Researcher: The target is a cytochrome c oxidase subunit from seed plants: MSDAPPMAEKPTIKVETTPGDWRFPSANQTKRCFTCYIEYNKCIEAKGEGSDECTKYAKCYRSLCPGEWIERWKEQRANGTFAGPL

The starting antibody Fv is: VH: QVQLVESGGGVVQPGRSLRLSCAASGFTFFEYSMHWVRQAPGKGLEWVAVILAYIDGTYSVDSVKGRFTISRDNSKNTLFLQMNSLRAEDTAVYYCAKMDYSEDDNEWLEVWGQGTTVTVSS VL: QSVLTQPPSVSAAPGQKVTISCSGSSSNFERRGFSWYQQLPGTAPKLLIYDNNKRASGIPDRFSGSKSGTSTTLGITGLQTGDEADYYCGTLDSSLNSVVFGGGTKLTVL

Predicted starting complex, target first:
């Protein structure tokens, strides 16, 4: 995957789908990233930024979510068009 | 249960614009990628564009890049195709379709609308 | 350029069996799931088979799918005149960020 280094990897996943290859994220990959992002933001709302209890969610979404997606969701949240439960 | 209804087709002259709409219901709209697929008279299916679940990233077939824009309004459960600089070869029935997927990352077009017809002629 | 090739037409008598082939041009298709779509005359396509061999809801078990490497086959047994339609295979082509369809096969039941 052309974005692999420094593309994020989790403990069980090396980017295994194709060399040279795809920019089209799978629906499963996108859902996992989104879920972690939501859980992180719910966690910091409940516990406060910097809480140790939210660190696992932060590591999750940072490893799974390209920065471009995070910025897009932030823009959507700011202008009231974000479809997620935040 | 899941329903997709296209609208906005018509007869237009080359160089003009049309905007197609697809009203969706029966599922959580932003969680699924949505597609446009077209079929010229007497021809097969041609994929046109996708807007991706969760992120709204878009891709389209080369022949429409720069002319067609796929988009959606998740608050209204509506998919759009803005078609500019229309050409005779864009004449087709346009279908919207909902993608679904498996745990193994296989994907398919699970539900199709009935289509809306675009005719580009002088 | 990734292509799915189908025969343009097939035919058989009522009650018989047919198969419709779909051959992929790219090794990328080995890792992809295939789907099959039926388009009855004058109607929108509908999903028949997904994930190579699973039937969509409401599709009778006379319809079956299989995969071998980069190729897939649709099988239809107990042919009925209502099965006359165009049939398309499809799959995701991640190298082109697109969905690829075969050219379609017209089934005639005689």

Modeller: All structures and binding effects here are computed estimates that still await experimental confirmation.

Researcher: Take H:I55T, numbering each chain sequentially, with H: for heavy, L: for light and no prefix for the target. H:Ile55 rests against Trp69 and Trp73 and makes a backbone hydrogen bond to Arg72. Does this replacement weaken or strengthen the association?

Modeller: It is predicted to weaken it, and no reliable binding pose emerges. The smaller, polar threonine probably covers the tryptophans poorly.

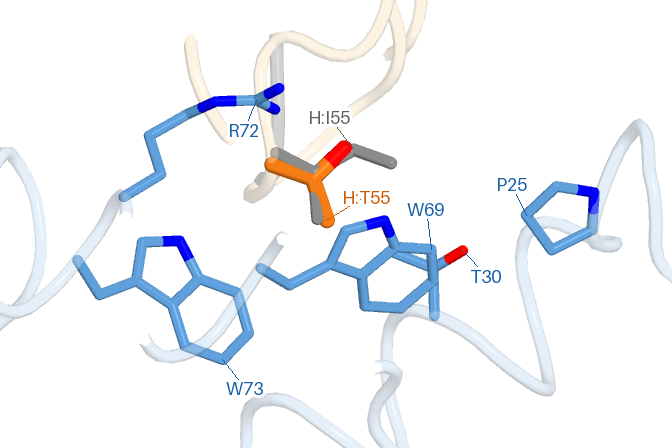
H:I55T near Trp69, Arg72 and Trp73, with the old side chain gray, the new one orange and target residues blue. The close-ups each come from a single predicted structure, whose polar contacts are dashed; the text counts only contacts that most of the models share.

Researcher: H:Phe30 lies against Phe34 and Ala83. Would H:F30D, together with H:I55Y at the tryptophan contact, likely compromise the binder's hold?

Modeller: Yes, the predicted hold is far weaker, and the binder cannot be placed confidently. Aspartate puts charge on a nonpolar patch and tyrosine may crowd the tryptophans, but their effects cannot be separated.

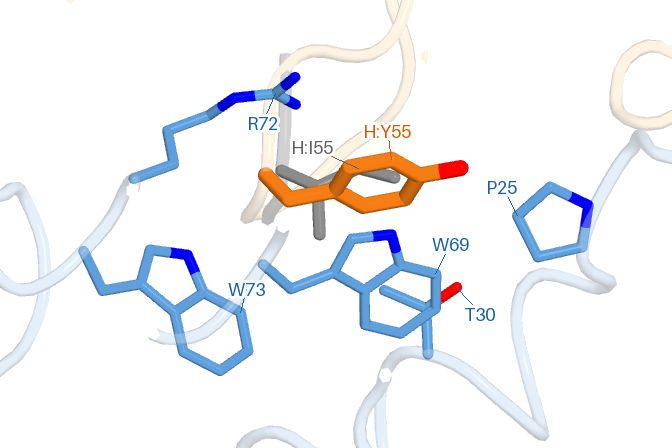
H:I55Y laid onto the parent's pose, near Trp69, Arg72 and Trp73.

Researcher: H:Leu52 only grazes Pro25. Is the H:L52I variant predicted to bind more strongly?

Modeller: No, it appears comparable. Isoleucine meets Phe24, and L:Asn97 gains contact with Trp22. Either aliphatic side chain seems acceptable, and the parent sequence keeps leucine.

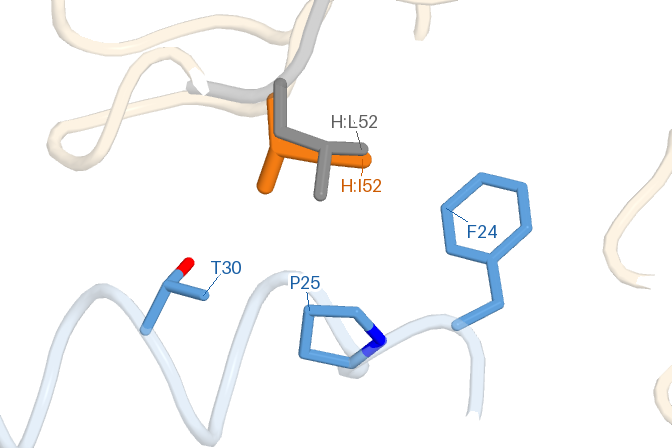
H:L52I with Phe24, Pro25 and Thr30.

Researcher: H:Tyr59 contacts Phe24 and hydrogen-bonds to the Arg23 backbone. Which direction does affinity move with H:Y59F?

Modeller: Predicted affinity stays about level. The pose shifts and the hydrogen bond disappears, but phenylalanine still meets Phe24, suggesting that the hydroxyl is dispensable. Tyrosine stays.

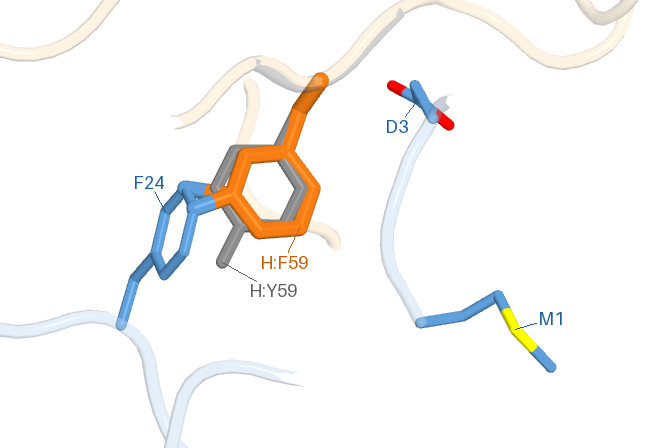
H:Y59F with Met1, Asp3 and Phe24, the old binder laid onto the new pose.

Researcher: H:Tyr54 sits against Thr30, Lys31 and Phe34, with a backbone hydrogen bond to Trp73. Does H:Y54Q, combined with H:F30I beside Phe34 and Ala83, weaken or strengthen the association?

Modeller: It greatly weakens the modelled association, leaving no trustworthy pose. Removing both aromatic partners of Phe34 may be the cause, though neither replacement can be blamed alone.

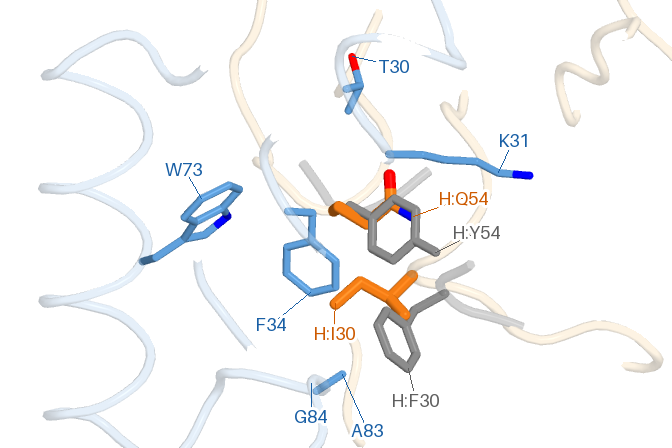
H:Y54Q and H:F30I with Thr30, Lys31, Phe34 and Ala83.

Researcher: H:Gly57 hardly reaches Arg72, while H:Ser102 makes a backbone hydrogen bond to Asn28. Would H:G57D with H:S102N likely compromise the hold?

Modeller: Unlikely; the hold is predicted to tighten, and both enter the parent sequence. In a shifted pose, H:Asp57 forms a salt bridge with Arg72, while H:Asn102 keeps the backbone bond. The new charge pair is a plausible explanation, but this variant does not isolate it.

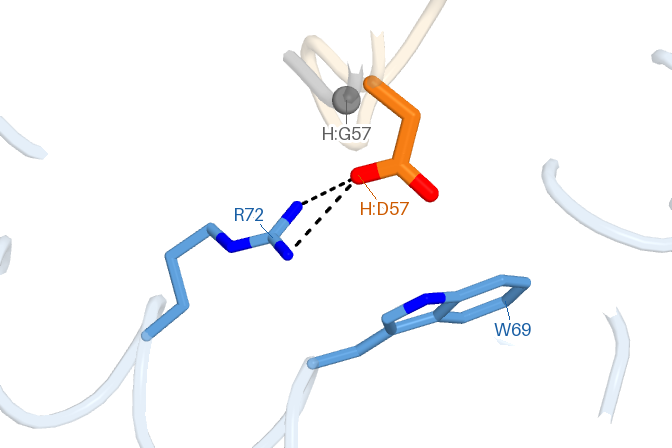
H:G57D with Trp69 and Arg72.

Researcher: H:Asp105 now hydrogen-bonds to Asn28, and L:Ser94 brushes Phe24. Is a variant with H:D105G and L:S94Y predicted to bind more strongly?

Modeller: No, it appears to bind far more weakly, with no dependable pose. Glycine removes a hydrogen-bonding side chain and may loosen CDR-H3, while tyrosine may crowd Phe24. Either could be responsible.

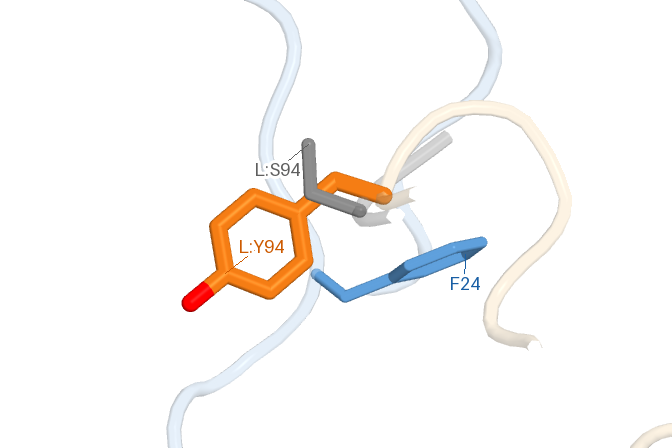
L:S94Y laid onto the parent's pose, beside Phe24.

Researcher: Which direction does affinity move with H:Y54M, which replaces the ring lying against Thr30, Lys31 and Phe34?

Modeller: Downward, in the prediction. Methionine retains those neighbours and the backbone bond to Trp73. The pose shifts, bringing H:Leu52 and L:Leu92 against Phe24 and L:Asn97 against Arg23. A broad, rigid ring probably fills this site better than a flexible chain.

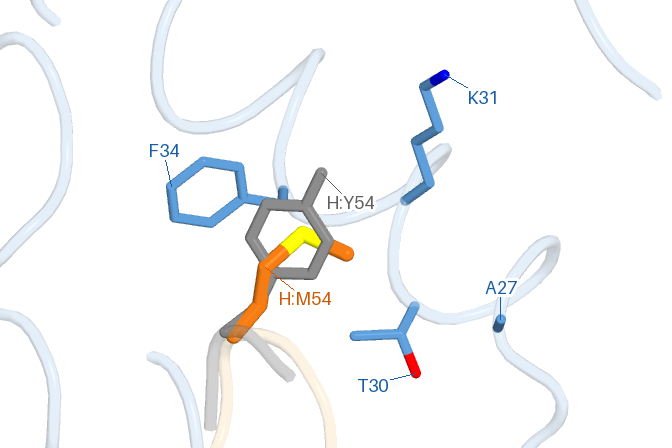
H:Y54M with Ala27, Thr30, Lys31 and Phe34.

Researcher: L:Arg32, in CDR-L1, has no persistent target contact. Does L:R32H weaken or strengthen the association?

Modeller: It strengthens the computed association and joins the parent sequence. Histidine has no lasting contact either, though the pose shifts and H:Leu52 meets Phe24. The effect may be indirect; the contacts do not clearly explain it.

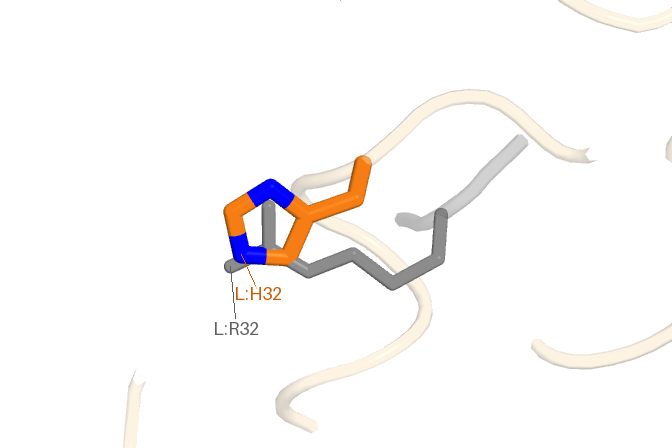
L:R32H, with no target residue close enough to be drawn.

Researcher: H:Asp105 now rests against Ser26 and hydrogen-bonds to both Ser26 and Asn28. Would H:D105E likely compromise the hold?

Modeller: Yes, a weaker hold is expected. Glutamate bonds to the same partners but leans on Asn28 instead of Ser26. Since the charge is unchanged, its extra length and flexibility are the likely cost.

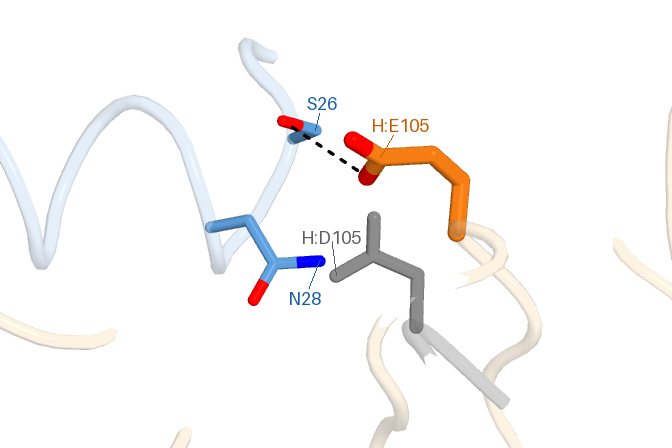
H:D105E with Ser26 and Asn28.

Researcher: H:Ile55 currently touches Trp69 and keeps its backbone bond to Arg72. Is the H:I55P variant predicted to bind more strongly?

Modeller: No, predicted binding is much weaker, and the pose is unresolved. Proline restricts the backbone and lacks an amide hydrogen, so it may distort CDR-H2 and disrupt its hydrogen bonding.

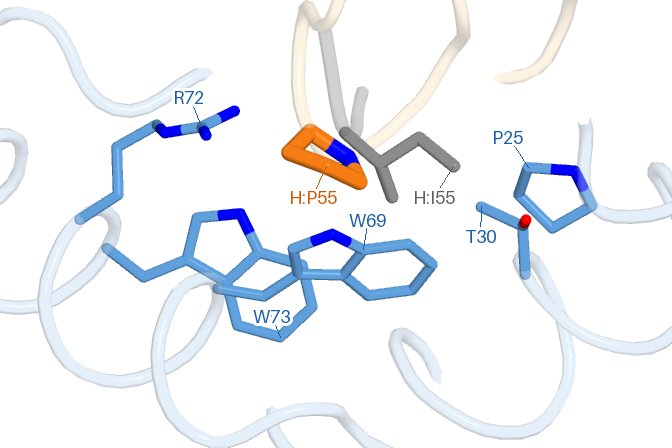
H:I55P with Trp69, Arg72 and Trp73.

Researcher: L:Ser98, in CDR-L3, makes no consistent contact with the target. Which direction does affinity move with L:S98P?

Modeller: Upward, as modelled, so the parent sequence takes it. Proline settles against Phe24, while H:Leu52 and L:Asn97 lose their contacts with that ring. It probably offers a better nonpolar surface and may also steady the loop.

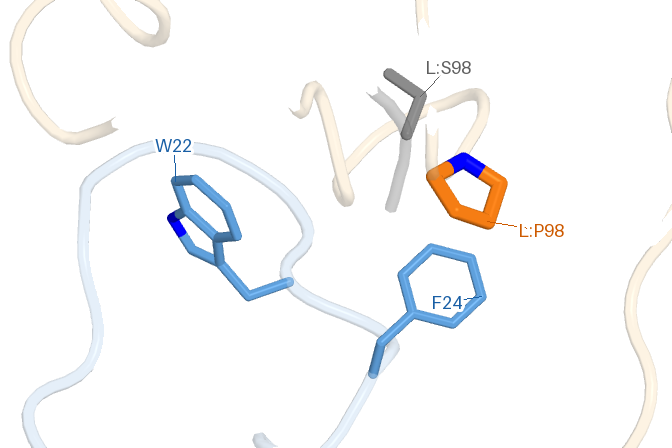
L:S98P with Trp22 and Phe24.

Researcher: H:Glu103, in CDR-H3, only skims Asn28. Does H:E103H weaken or strengthen the association?

Modeller: It weakens the predicted association. Histidine touches Asn28 just as lightly, so the contacts do not explain the loss. Charge or loop shape might matter.

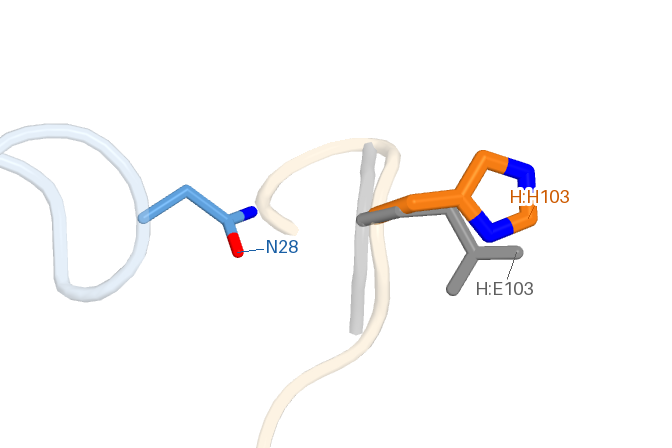
H:E103H beside Asn28.

Researcher: H:Leu52 now lies against Pro25, and L:Ser95 makes a backbone hydrogen bond to Arg23. Would H:L52Y with L:S95P likely compromise the hold?

Modeller: Yes, the computed hold loosens. Tyrosine meets Phe24 instead of Pro25, proline has no stable target contact, and H:Asp105 gains packing against Asn28. Losing the Arg23 bond could explain it, but so could the bulkier tyrosine.

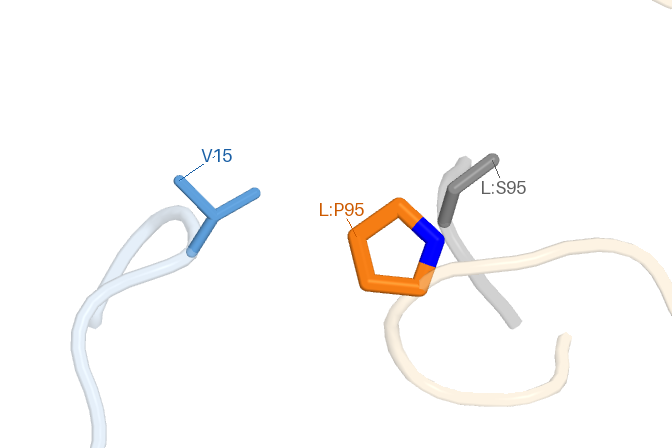
L:S95P with Val15, the old binder laid onto the new pose.

Researcher: H:Asn102 bonds to Asn28 through its backbone. Is the H:N102Y variant predicted to bind more strongly?

Modeller: No, it appears to bind more weakly. Tyrosine finds no steady partner, and H:Asp105 lets go of Ser26 and Asn28. H:Asp104 takes over those hydrogen bonds and forms a salt bridge with the target's Arg32. The large ring seems to rearrange CDR-H3 at a cost the new contacts do not repay.

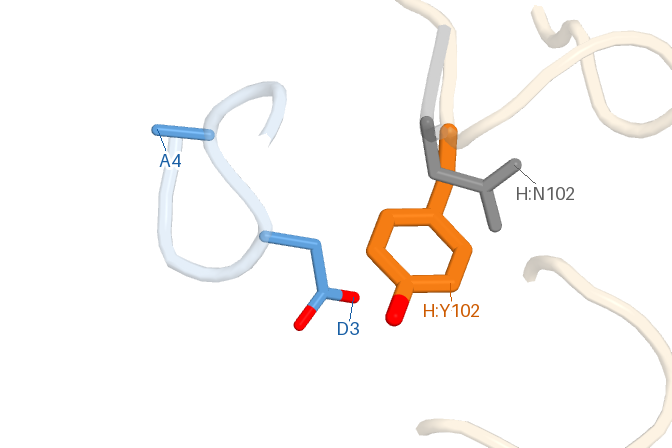
H:N102Y with Asp3 and Ala4, the old binder laid onto the new pose.

Researcher: Which direction does affinity move with H:N102T plus H:D105S, given that both old residues bond to Asn28 and the aspartate also holds Ser26?

Modeller: Sharply downward, by prediction. Threonine scarcely reaches Asn28, and serine bonds only to Ser26. Losing both bonds to Asn28 is the likely reason, though each replacement's share is unknown.

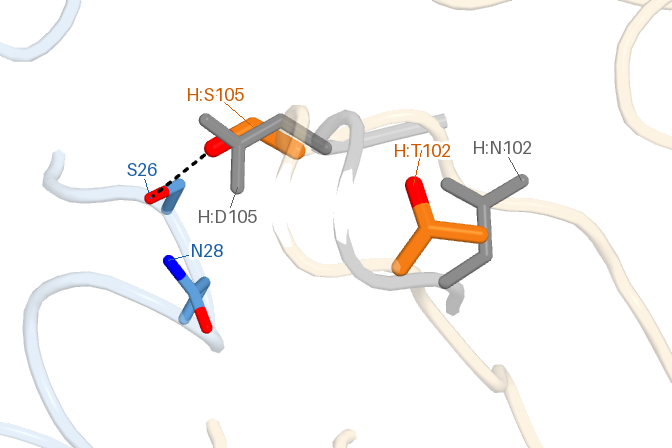
H:N102T and H:D105S with Ser26 and Asn28.

Researcher: H:Phe30 still contacts Phe34 and Ala83. Does H:F30Y weaken or strengthen the association?

Modeller: Neither, as far as the prediction shows. Tyrosine keeps both contacts and reaches Gly84, while H:Asp105 gains packing against Asn28. The shared ring probably does the work, and phenylalanine stays.

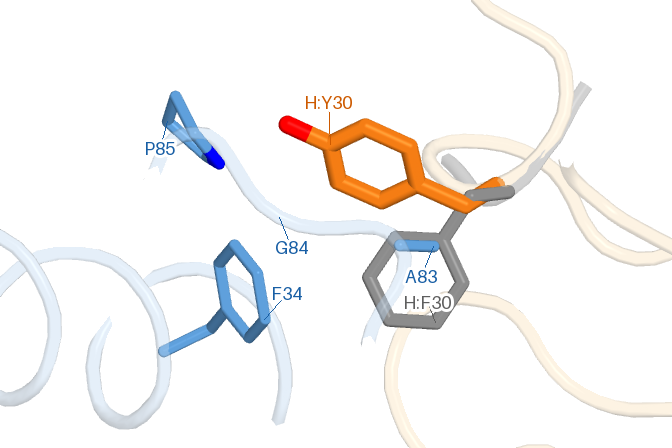
H:F30Y with Phe34, Ala83, Gly84 and Pro85.

Researcher: Which design is best overall?

Modeller: The one carrying H:G57D, H:S102N, L:R32H and L:S98P. It is predicted to bind far better than the start, with moderate confidence in its interface: VH: QVQLVESGGGVVQPGRSLRLSCAASGFTFFEYSMHWVRQAPGKGLEWVAVILAYIDDTYSVDSVKGRFTISRDNSKNTLFLQMNSLRAEDTAVYYCAKMDYNEDDNEWLEVWGQGTTVTVSS VL: QSVLTQPPSVSAAPGQKVTISCSGSSSNFERHGFSWYQQLPGTAPKLLIYDNNKRASGIPDRFSGSKSGTSTTLGITGLQTGDEADYYCGTLDSSLNPVVFGGGTKLTVL

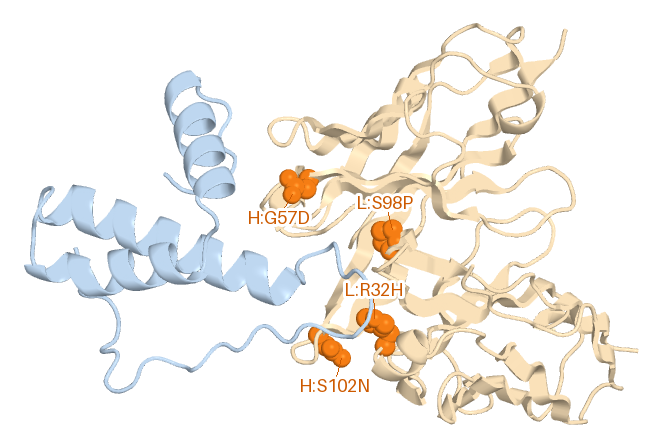
The final complex, with the target pale blue, the binder pale orange and side chains that differ from the start as orange spheres.

Researcher: What does this target want from a binder?

Modeller: Against its helices, the predictions favor aromatic rings at H:30 and H:54 around Phe34, and isoleucine at H:55 beside Trp69, with the CDR-H2 backbone bonded to Arg72 and Trp73. They favor H:Asp57 opposite Arg72, at least together with H:Asn102. That asparagine's backbone and the short carboxylate of H:Asp105 serve the polar patch at Ser26 and Asn28.

Around Phe24, they favor proline at L:98 and accept tyrosine or phenylalanine at H:59 and leucine or isoleucine at H:52. They also prefer L:His32 and H:Glu103, for unclear reasons.

They argue against threonine or proline at H:55, losing the ring at H:54, a bulky ring at H:102 and a longer acid at H:105. Shrinking H:Asp105, removing the H:Phe30 ring and placing proline at L:95 also look risky, although that evidence comes only from paired replacements.